Researcher: The target is chloroplastic phosphoribosylglycinamide formyltransferase from Vigna unguiculata: CSKSSSSTAEPEEDHEVRAQVTVRRKKLAVFVSGGGSNFRSIHEASKKGSLHGDVTVLVTNKSECGGAQYARNNGIPVILFPKAKDEPKGLSPCDLVDTLRKFEVDFVLLAGYLKLIPVELIRAFERSIFNIHPSLLPAFGGKGYYGMKVHKAVIASGARFSGPTIHFVDEHYDTGRILAQRVVPVLANDTAEELAARVLNEEHQLYVEVVEALCEERIVWRKDGVPLIQSRENPNEFL

The starting design is a 66-residue minibinder: STGLYRDIFDDDMTPAEQRERLQAMAAYFQAEIARLAAAPDRDSPANLRQRAWMRRILDWLLEELA

The two are predicted to dock like this:
Amino acid sequence: CSKSSSSTAEPEEDHEVRAQVTVRRKKLAVFVSGGGSNFRSIHEASKKGSLHGDVTVLVTNKSECGGAQYARNNGIPVILFPKAKDEPKGLSPCDLVDTLRKFEVDFVLLAGYLKLIPVELIRAFERSIFNIHPSLLPAFGGKGYYGMKVHKAVIASGARFSGPTIHFVDEHYDTGRILAQRVVPVLANDTAEELAARVLNEEHQLYVEVVEALCEERIVWRKDGVPLIQSRENPNEFL
Amino acid sequence: STGLYRDIFDDDMTPAEQRERLQAMAAYFQAEIARLAAAPDRDSPANLRQRAWMRRILDWLLEELA
């Protein structure tokens, strides 16, 4: 049974140094299909020491995408997935799982990955696969809603609020539990580019904050199955 | 360019349209950073944090456009 190695709070009521050293550093796989600006944001936060974890592998379906180039420039191994006519060197689902296990990956972070996640991966990384979507799910989600299409649809609808959503990925596609959201205003005269920029700014911050919480084991499951993020500053507050 | 932001483009965008999109996003961040720097709360921790995040993105967009 997969059980997170929760920090064993010592019975002693010592200073905070014990809290910072009670969990091991986490290993992160990031999946991209394109430029990977969220990937770069997460990796730079890790390099600055603000994450208790490291990006150990980058997975992509496009060997020459910007995210893959960034990963190679930073010494991060690049894995091709899936195997396809236009990427015949891509791994099968089972080989992907085996490879991620060889890298001892704790969490899978989807950051602009546009291919289906195989059931083999979902089962192997139960409650450990995350995606970010640039709208307040469940609104403007589902097939066909990616990239600028999301922001154009939000503006066309007249919605006054948008923002990124981070959610678990399970066998039920975009219906995995929502973990975190951030509200972004939609302004009366927004262009799609302006809204996209405003949402993107919050995406980068939110994903880093969520990854911080993952690496510090601050996800707490409510009895009805809703995941919450315990505040670092106030352990009785949840986000 | 590295194509750092290609995953936000529509499938039918030409390279010229993609560049114009990146220029528009960079312009947005330049204007927002300036607005926050001129606001009465410019020295607040929240304002400083937002400008730092926006500056990072702006730098990446400018790197892409170079």
């Amino acid at each position: 049974c997969s059980k997170s190695s929760s920090s064993t709070a010592e019975p002693e009521e010592d200073h905070e140094v014990r809290a910072q050293v009670t969990v091991r550093r986490k290993k992160l796989a990031v999946f991209v299909s394109g430029g990977g600006s969220n990937f770069r944001s997460i990796h730079e936060a890790s390099k600055k020491g603000s994450l208790h974890g490291d990006v150990t592998v980058l997975v992509t379906n496009k060997s020459e995408c910007g995210g893959a180039q960034y990963a190679r420039n930073n010494g991060i191994p690049v894995i091709l997935f899936p195997k396809a006519k236009d990427e015949p060197k891509g791994l099968s689902p089972c080989d992907l799982v085996d490879t991620l296990r060889k890298f001892e990956v704790d969490f899978v972070l989807l950051a602009g990955y546009l291919k289906l996640i195989p059931v083999e991966l979902i089962r192997a990384f139960e409650r450990s696969i995350f995606n970010i979507h640039p709208s307040l799910l469940p609104a403007f989600g589902g097939k066909g809603y990616y990239g600028m299409k999301v922001h154009k649809a939000v503006i066309a609808s007249g919605a006054r609020f948008s923002g990124p959503t981070i959610h678990f990925v399970d066998e039920h596609y975009d219906t995995g539990r929502i973990l975190a959201q951030r509200v972004v205003p939609v302004l009366a005269n927004d262009t799609a580019e302006e809204l996209a920029a405003r949402v993107l700014n919050e995406e980068h911050q939110l994903y880093v904050e969520v990854v911080e919480a993952l690496c510090e084991e601050r996800i707490v499951w409510r009895k009805d199955g809703v995941p919450l993020i315990q505040s670092r500053e106030n352990p009785n507050e949840f986000l | 360019s590295t194509g750092l932001y290609r995953d936000i483009f529509d499938d039918d965008m030409t390279p010229a349209e993609q560049r114009e999109r990146l220029q528009a996003m960079a312009a947005y961040f330049q204007a927002e950073i300036a607005r926050l720097a001129a606001a009465p709360d410019r020295d607040s921790p929240a304002n400083l944090r937002q400008r730092a995040w926006m500056r990072r993105i702006l730098d990446w967009l400018l790197e892409e456009l170079a």

How does it sit?

Modeller: Every structure and effect here is predicted, with no binding measurements involved. The binder uses an N-terminal loop and two helices. The loop runs past target Ser37, Met148 and Lys152. Helix 1 lies along the target helix carrying Glu193 and Ala197. Helix 2 meets that same helix around Asn201 and reaches across to target Arg40.

Researcher: Does Asp11Phe, in the binder's loop, push affinity up or down?

Modeller: Far down, by prediction. Binder Asp11 hydrogen-bonds to target Tyr146, which a phenylalanine side chain cannot do. That loss may matter, but the variant cannot be placed reliably, so its contacts are uncertain. The starting design remains the current lead.

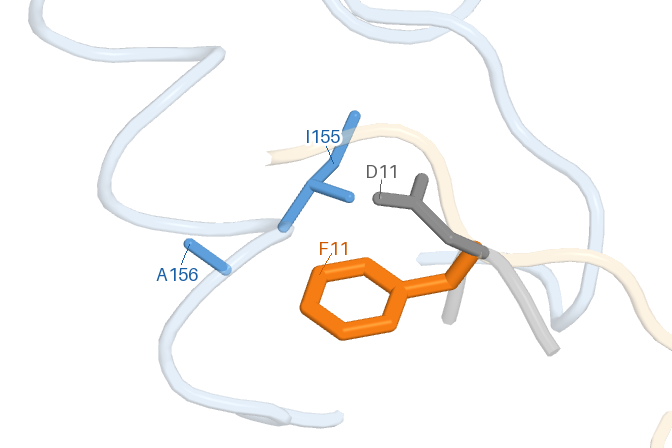
Asp11Phe near target Ile155 and Ala156, with the old binder overlaid on the new pose, the old side chain gray, the new orange and target residues blue. Only one of the repeated predictions is pictured each time, with dashes for its possible hydrogen bonds; a bond that most other predictions lack is treated as absent in the text.

Researcher: What's the binding verdict on Ile8Phe in the loop with Trp53Ser in helix 2?

Modeller: Favorable: much stronger predicted binding, making this the current lead. Binder Ile8 has a backbone hydrogen bond with target Met148, whereas Phe8 nestles against the hydrophobic Met148, Ala196 and Leu200. Binder Trp53 rests on target His204, Gln205 and Val208, while the small Ser53 hydrogen-bonds to Asn201 and Gln205. Both seem to suit their surroundings, and neither can take sole credit.

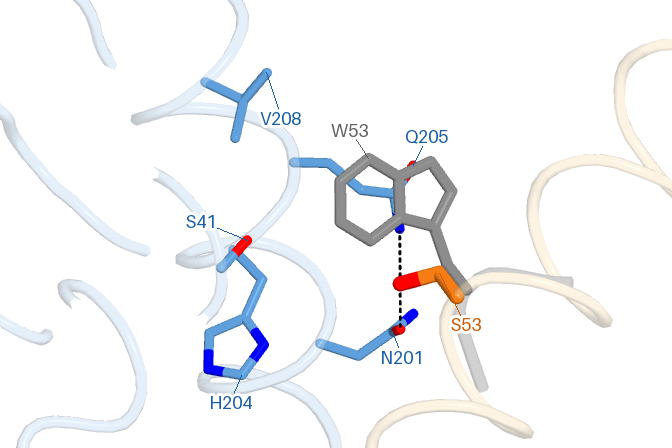
Trp53Ser beside target Asn201, His204, Gln205 and Val208.

Researcher: With Arg6Ser in the loop, plus Met54Ile and Ile57Asn in helix 2, would the binder lose grip?

Modeller: No, its modelled grip would tighten, and all three join the current lead. Binder Ile57 leans on target Leu200, Asn201 and His204; Asn57 instead hydrogen-bonds to the latter two. Binder Ile54 only brushes target Asn201, where methionine made fuller contact, and position 6 stays peripheral. Satisfying the target's polar groups plausibly helps, though the mutations aren't separated.

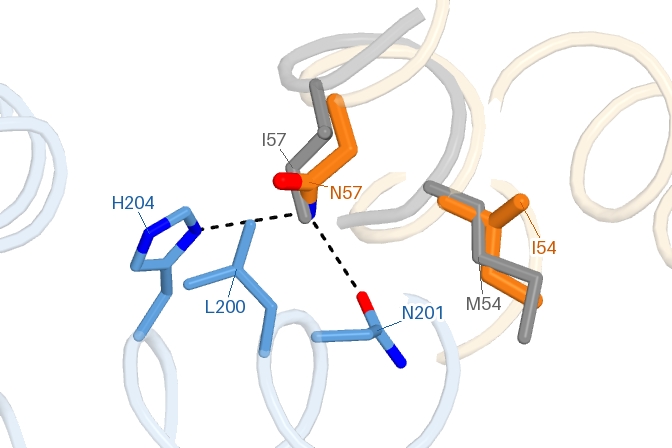
Ile57Asn and Met54Ile with target Leu200, Asn201 and His204.

Researcher: What does Gln50Glu, in helix 2, do to affinity?

Modeller: It lowers predicted affinity, so glutamine stays. Binder Gln50 hydrogen-bonds to target Glu202 and Gln205. Glutamate bonds to target Asn201 but brings a negative charge close to Glu202, and that repulsion probably outweighs the contacts binder Thr2 gains elsewhere.

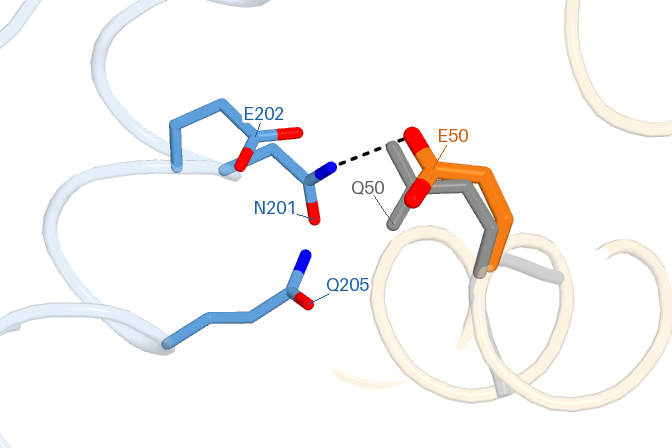
Gln50Glu with target Asn201, Glu202 and Gln205.

Researcher: Tell me whether Ala31Arg, in helix 1, affects binding.

Modeller: It seems to: computed binding improves. Binder Ala31 has no lasting contact, while the long, positive arginine reaches target Glu194 and forms a salt bridge, the likely source of the gain. The current lead takes up Arg31.

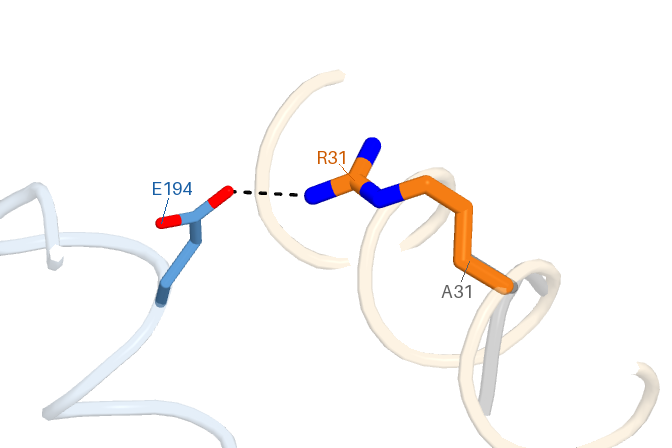
Ala31Arg with target Glu194.

Researcher: I'd welcome your opinion on whether Arg21Val, also in helix 1, pushes affinity up or down.

Modeller: Neither direction, the prediction suggests. Binder Arg21 lies against target Met148 and forms a salt bridge with Glu193, but is also near the positive Lys152. Valine merely grazes Met148 and Glu193. Losing attraction and repulsion together may roughly cancel, and new contacts from binder Phe29 and Ile54 to target Asn201 may compensate too. Arg21 stays.

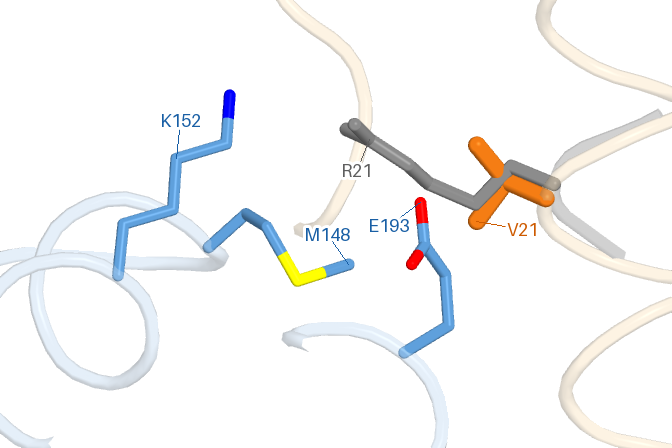
Arg21Val with target Met148, Lys152 and Glu193.

Researcher: What's the verdict on Thr2Ser and Asp7Gln in the loop, with Trp60Glu in helix 2?

Modeller: Indifferent: no real change in predicted binding, so none is kept. Binder positions 2 and 7 give up hydrogen bonds to the target backbone at Gly66 and Gly35. Binder Trp60 covers target Arg40, Ser41, Glu44 and His204; glutamate forms a salt bridge with Arg40 but approaches the negative Glu44. Binder Leu4 also gains backbone hydrogen bonds, so gains and losses may balance.

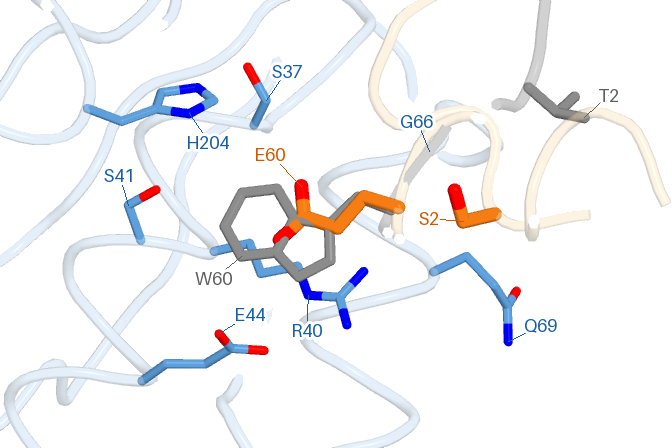
Trp60Glu and Thr2Ser with target Arg40, Glu44, Gly66 and His204.

Researcher: If the Phe29Leu variant were made, would it lose grip?

Modeller: Yes, its grip is expected to loosen, so Phe29 stays. Both side chains reach from helix 1 to target Ala197, so the local contacts don't explain it. Elsewhere, binder Leu4 leaves target Ser37 and binder Gln50 loses a hydrogen bond to target Asn201, although other contacts appear.

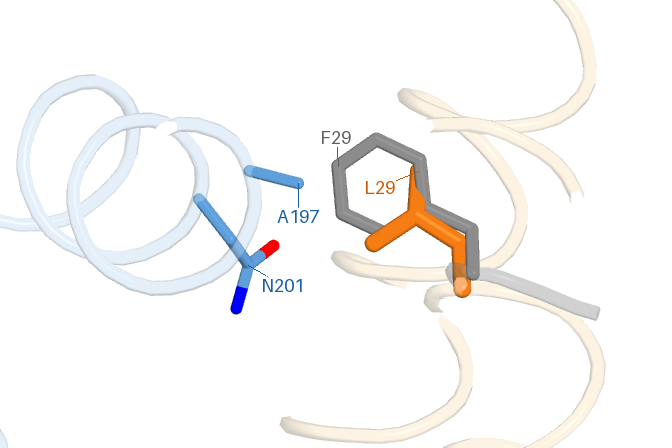
Phe29Leu with target Ala197 and Asn201.

Researcher: What do Leu4Ala in the loop and Ser53Gln and Asn57Ile in helix 2 do to affinity?

Modeller: They lower predicted affinity sharply and are dropped. Binder Leu4 sits against target Ser37 and Arg40, but the pose shifts and Ala4 meets target His133 instead. Binder Gln53 and Ile57 still touch the target helix, without their predecessors' hydrogen bonds to Asn201, His204 and Gln205. Lost loop packing, lost polar pairing or both could be responsible.

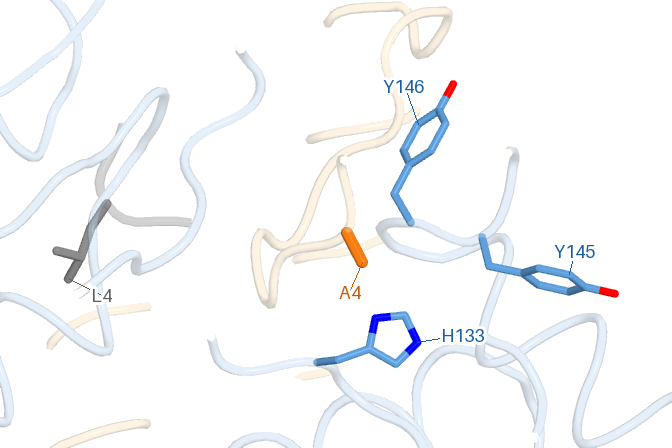
Leu4Ala near target His133, Tyr145 and Tyr146, with the old binder overlaid on the new pose.

Researcher: Tell me whether Gly3His, Met25Leu and Glu63Trp together affect binding.

Modeller: They seem to: modelled binding weakens greatly, so the current lead stands. In helix 1, binder Met25 lies against target Glu193 and Ala197, while the branched leucine scarcely reaches Ala197. In helix 2, binder Glu63 has a salt bridge with target Arg40, and tryptophan finds no steady partner. Loop position 3 makes little contact either way, though replacing glycine could restrict its backbone. Any of these may contribute.

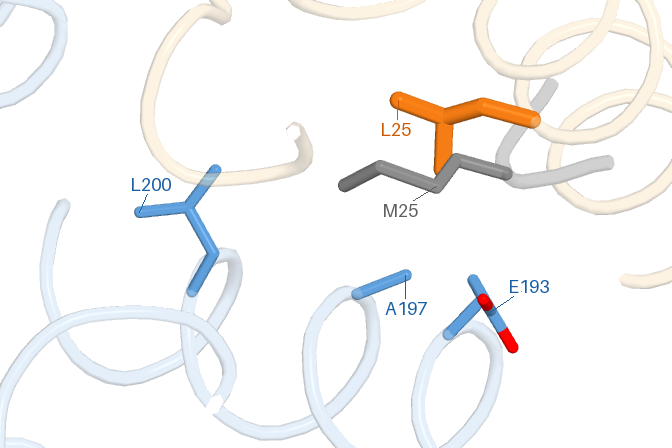
Met25Leu with target Glu193, Ala197 and Leu200.

Researcher: In your opinion, does Asn57Asp move affinity up or down?

Modeller: Neither, as predicted affinity is about the same. Like asparagine, binder Asp57 hydrogen-bonds to target Asn201 and His204, suggesting that a short polar side chain suits this spot with or without a negative charge. Other contacts come and go, and the current lead keeps Asn57.

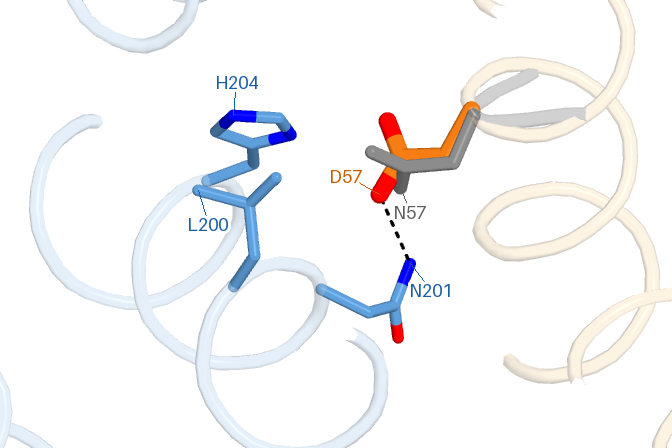
Asn57Asp with target Leu200, Asn201 and His204.

Researcher: What's the binding verdict on Leu4Ala, Arg21Val and Ser53Gln?

Modeller: Unfavorable: far weaker predicted binding, and none is carried forward. Binder position 4 trades packing against target Ser37 and Arg40 for a backbone hydrogen bond with Gly35. Binder Val21 lacks the salt bridge to target Glu193, and binder Gln53 bonds to target His204 instead of Asn201 and Gln205. Because Arg21Val alone changes little, suspicion falls on Leu4Ala, Ser53Gln or both.

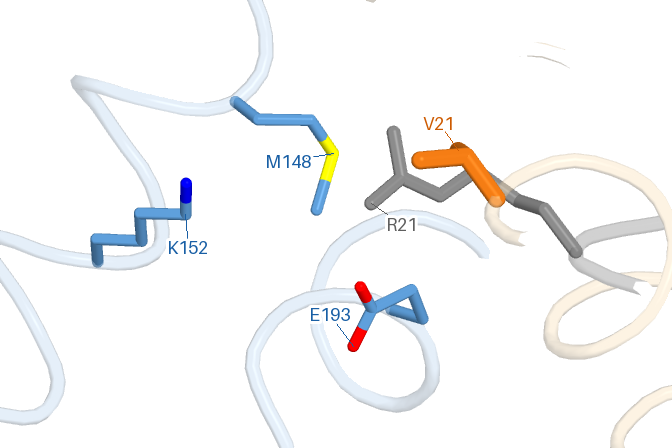
Arg21Val in the combined variant, with target Met148, Lys152 and Glu193.

Researcher: Would a Phe8Leu variant lose grip on the target?

Modeller: No, its computed grip stays about the same. Binder Leu8 has a backbone hydrogen bond with target Met148 in place of the ring's contacts with Met148, Ala196 and Leu200. Binder Phe9 now meets Met148, perhaps compensating. Phe8 stays, but its ring appears dispensable.

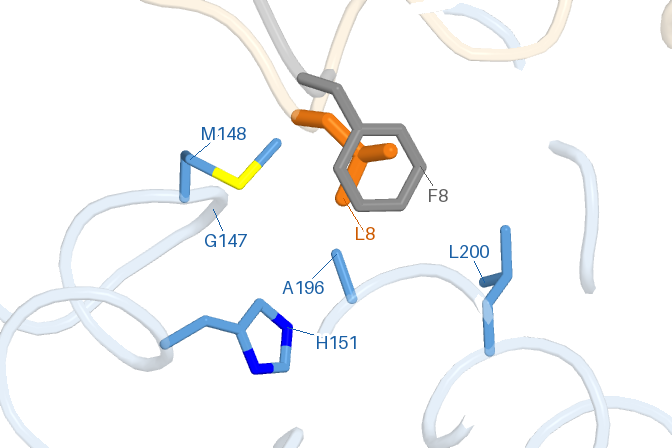
Phe8Leu with target Met148, Ala196 and Leu200.

Researcher: What does Tyr5Ser, in the loop, do to affinity?

Modeller: It lowers it greatly in the prediction, so it isn't kept. Binder Tyr5 rests against target Leu200, whereas serine sits by target Gly35 in a shifted pose, with neighbouring loop contacts rearranged. The large ring probably anchors the loop in a way that a small polar group cannot.

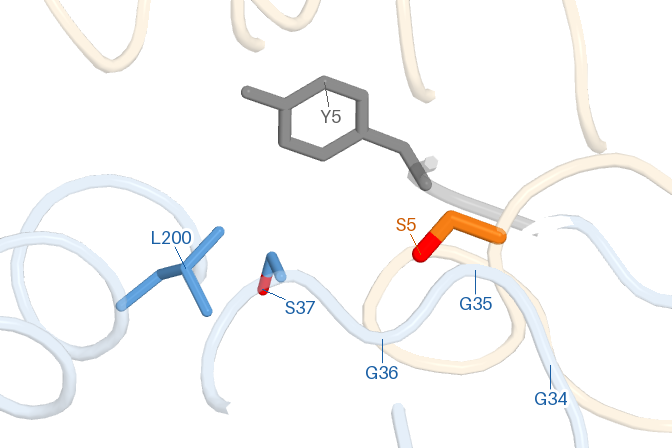
Tyr5Ser with target Gly35, Ser37 and Leu200.

Researcher: Tell me whether Tyr5Phe affects binding.

Modeller: It seems to: predicted binding improves slightly, making this the current lead. Binder Phe5 keeps tyrosine's contact with target Leu200. Taken with the serine variant, that suggests the ring matters and the hydroxyl is unnecessary, although the contacts don't explain the small gain.

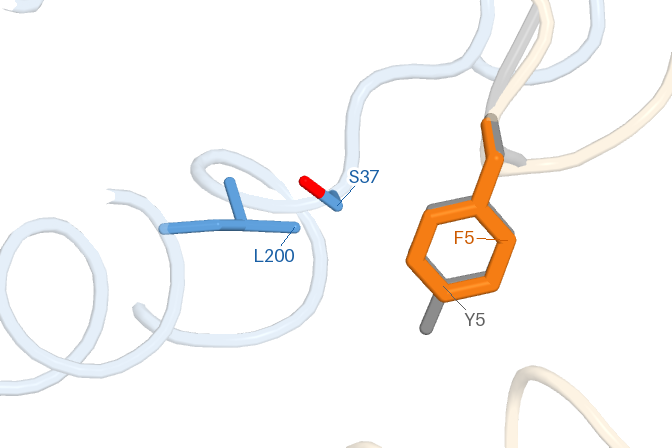
Tyr5Phe with target Ser37 and Leu200.

Researcher: Which design is best overall?

Modeller: The one carrying Tyr5Phe, Arg6Ser, Ile8Phe, Ala31Arg, Trp53Ser, Met54Ile and Ile57Asn. Its interface is confidently modelled, and it is predicted to bind far better than the start. Its sequence is: STGLFSDFFDDDMTPAEQRERLQAMAAYFQREIARLAAAPDRDSPANLRQRASIRRNLDWLLEELA

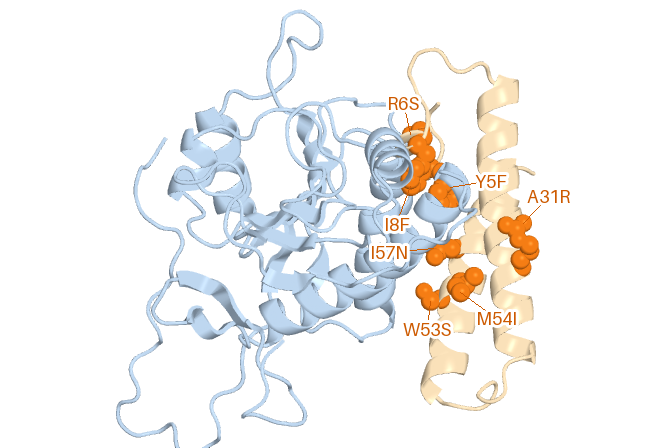
The whole final complex, with the target pale blue, the binder pale orange and side chains that differ from the start as orange spheres.

Researcher: So what does this target want from a binder?

Modeller: In the binder's loop, the predictions favor an aromatic ring at position 5 against target Leu200, a hydrophobic residue such as phenylalanine or leucine at 8, aspartate at 11 and probably leucine at 4. In helix 1, they favor phenylalanine at 29 over target Ala197, arginine at 31 for target Glu194 and possibly methionine at 25.

In helix 2, they favor hydrogen-bonding partners for target Asn201, Glu202, His204 and Gln205: neutral glutamine at 50, serine at 53, and asparagine or aspartate at 57. Glutamate at 63 may help by pairing with target Arg40. The advantages at binder positions 4, 8, 25, 53, 57 and 63 are inferred from combined mutations, so they are less certain, while 21 and perhaps 60 tolerate change.

The predictions argue against a negative charge beside target Glu202 and, in the binder, against serine at 5, phenylalanine at 11, leucine at 29, and alanine at 4 together with glutamine at 53.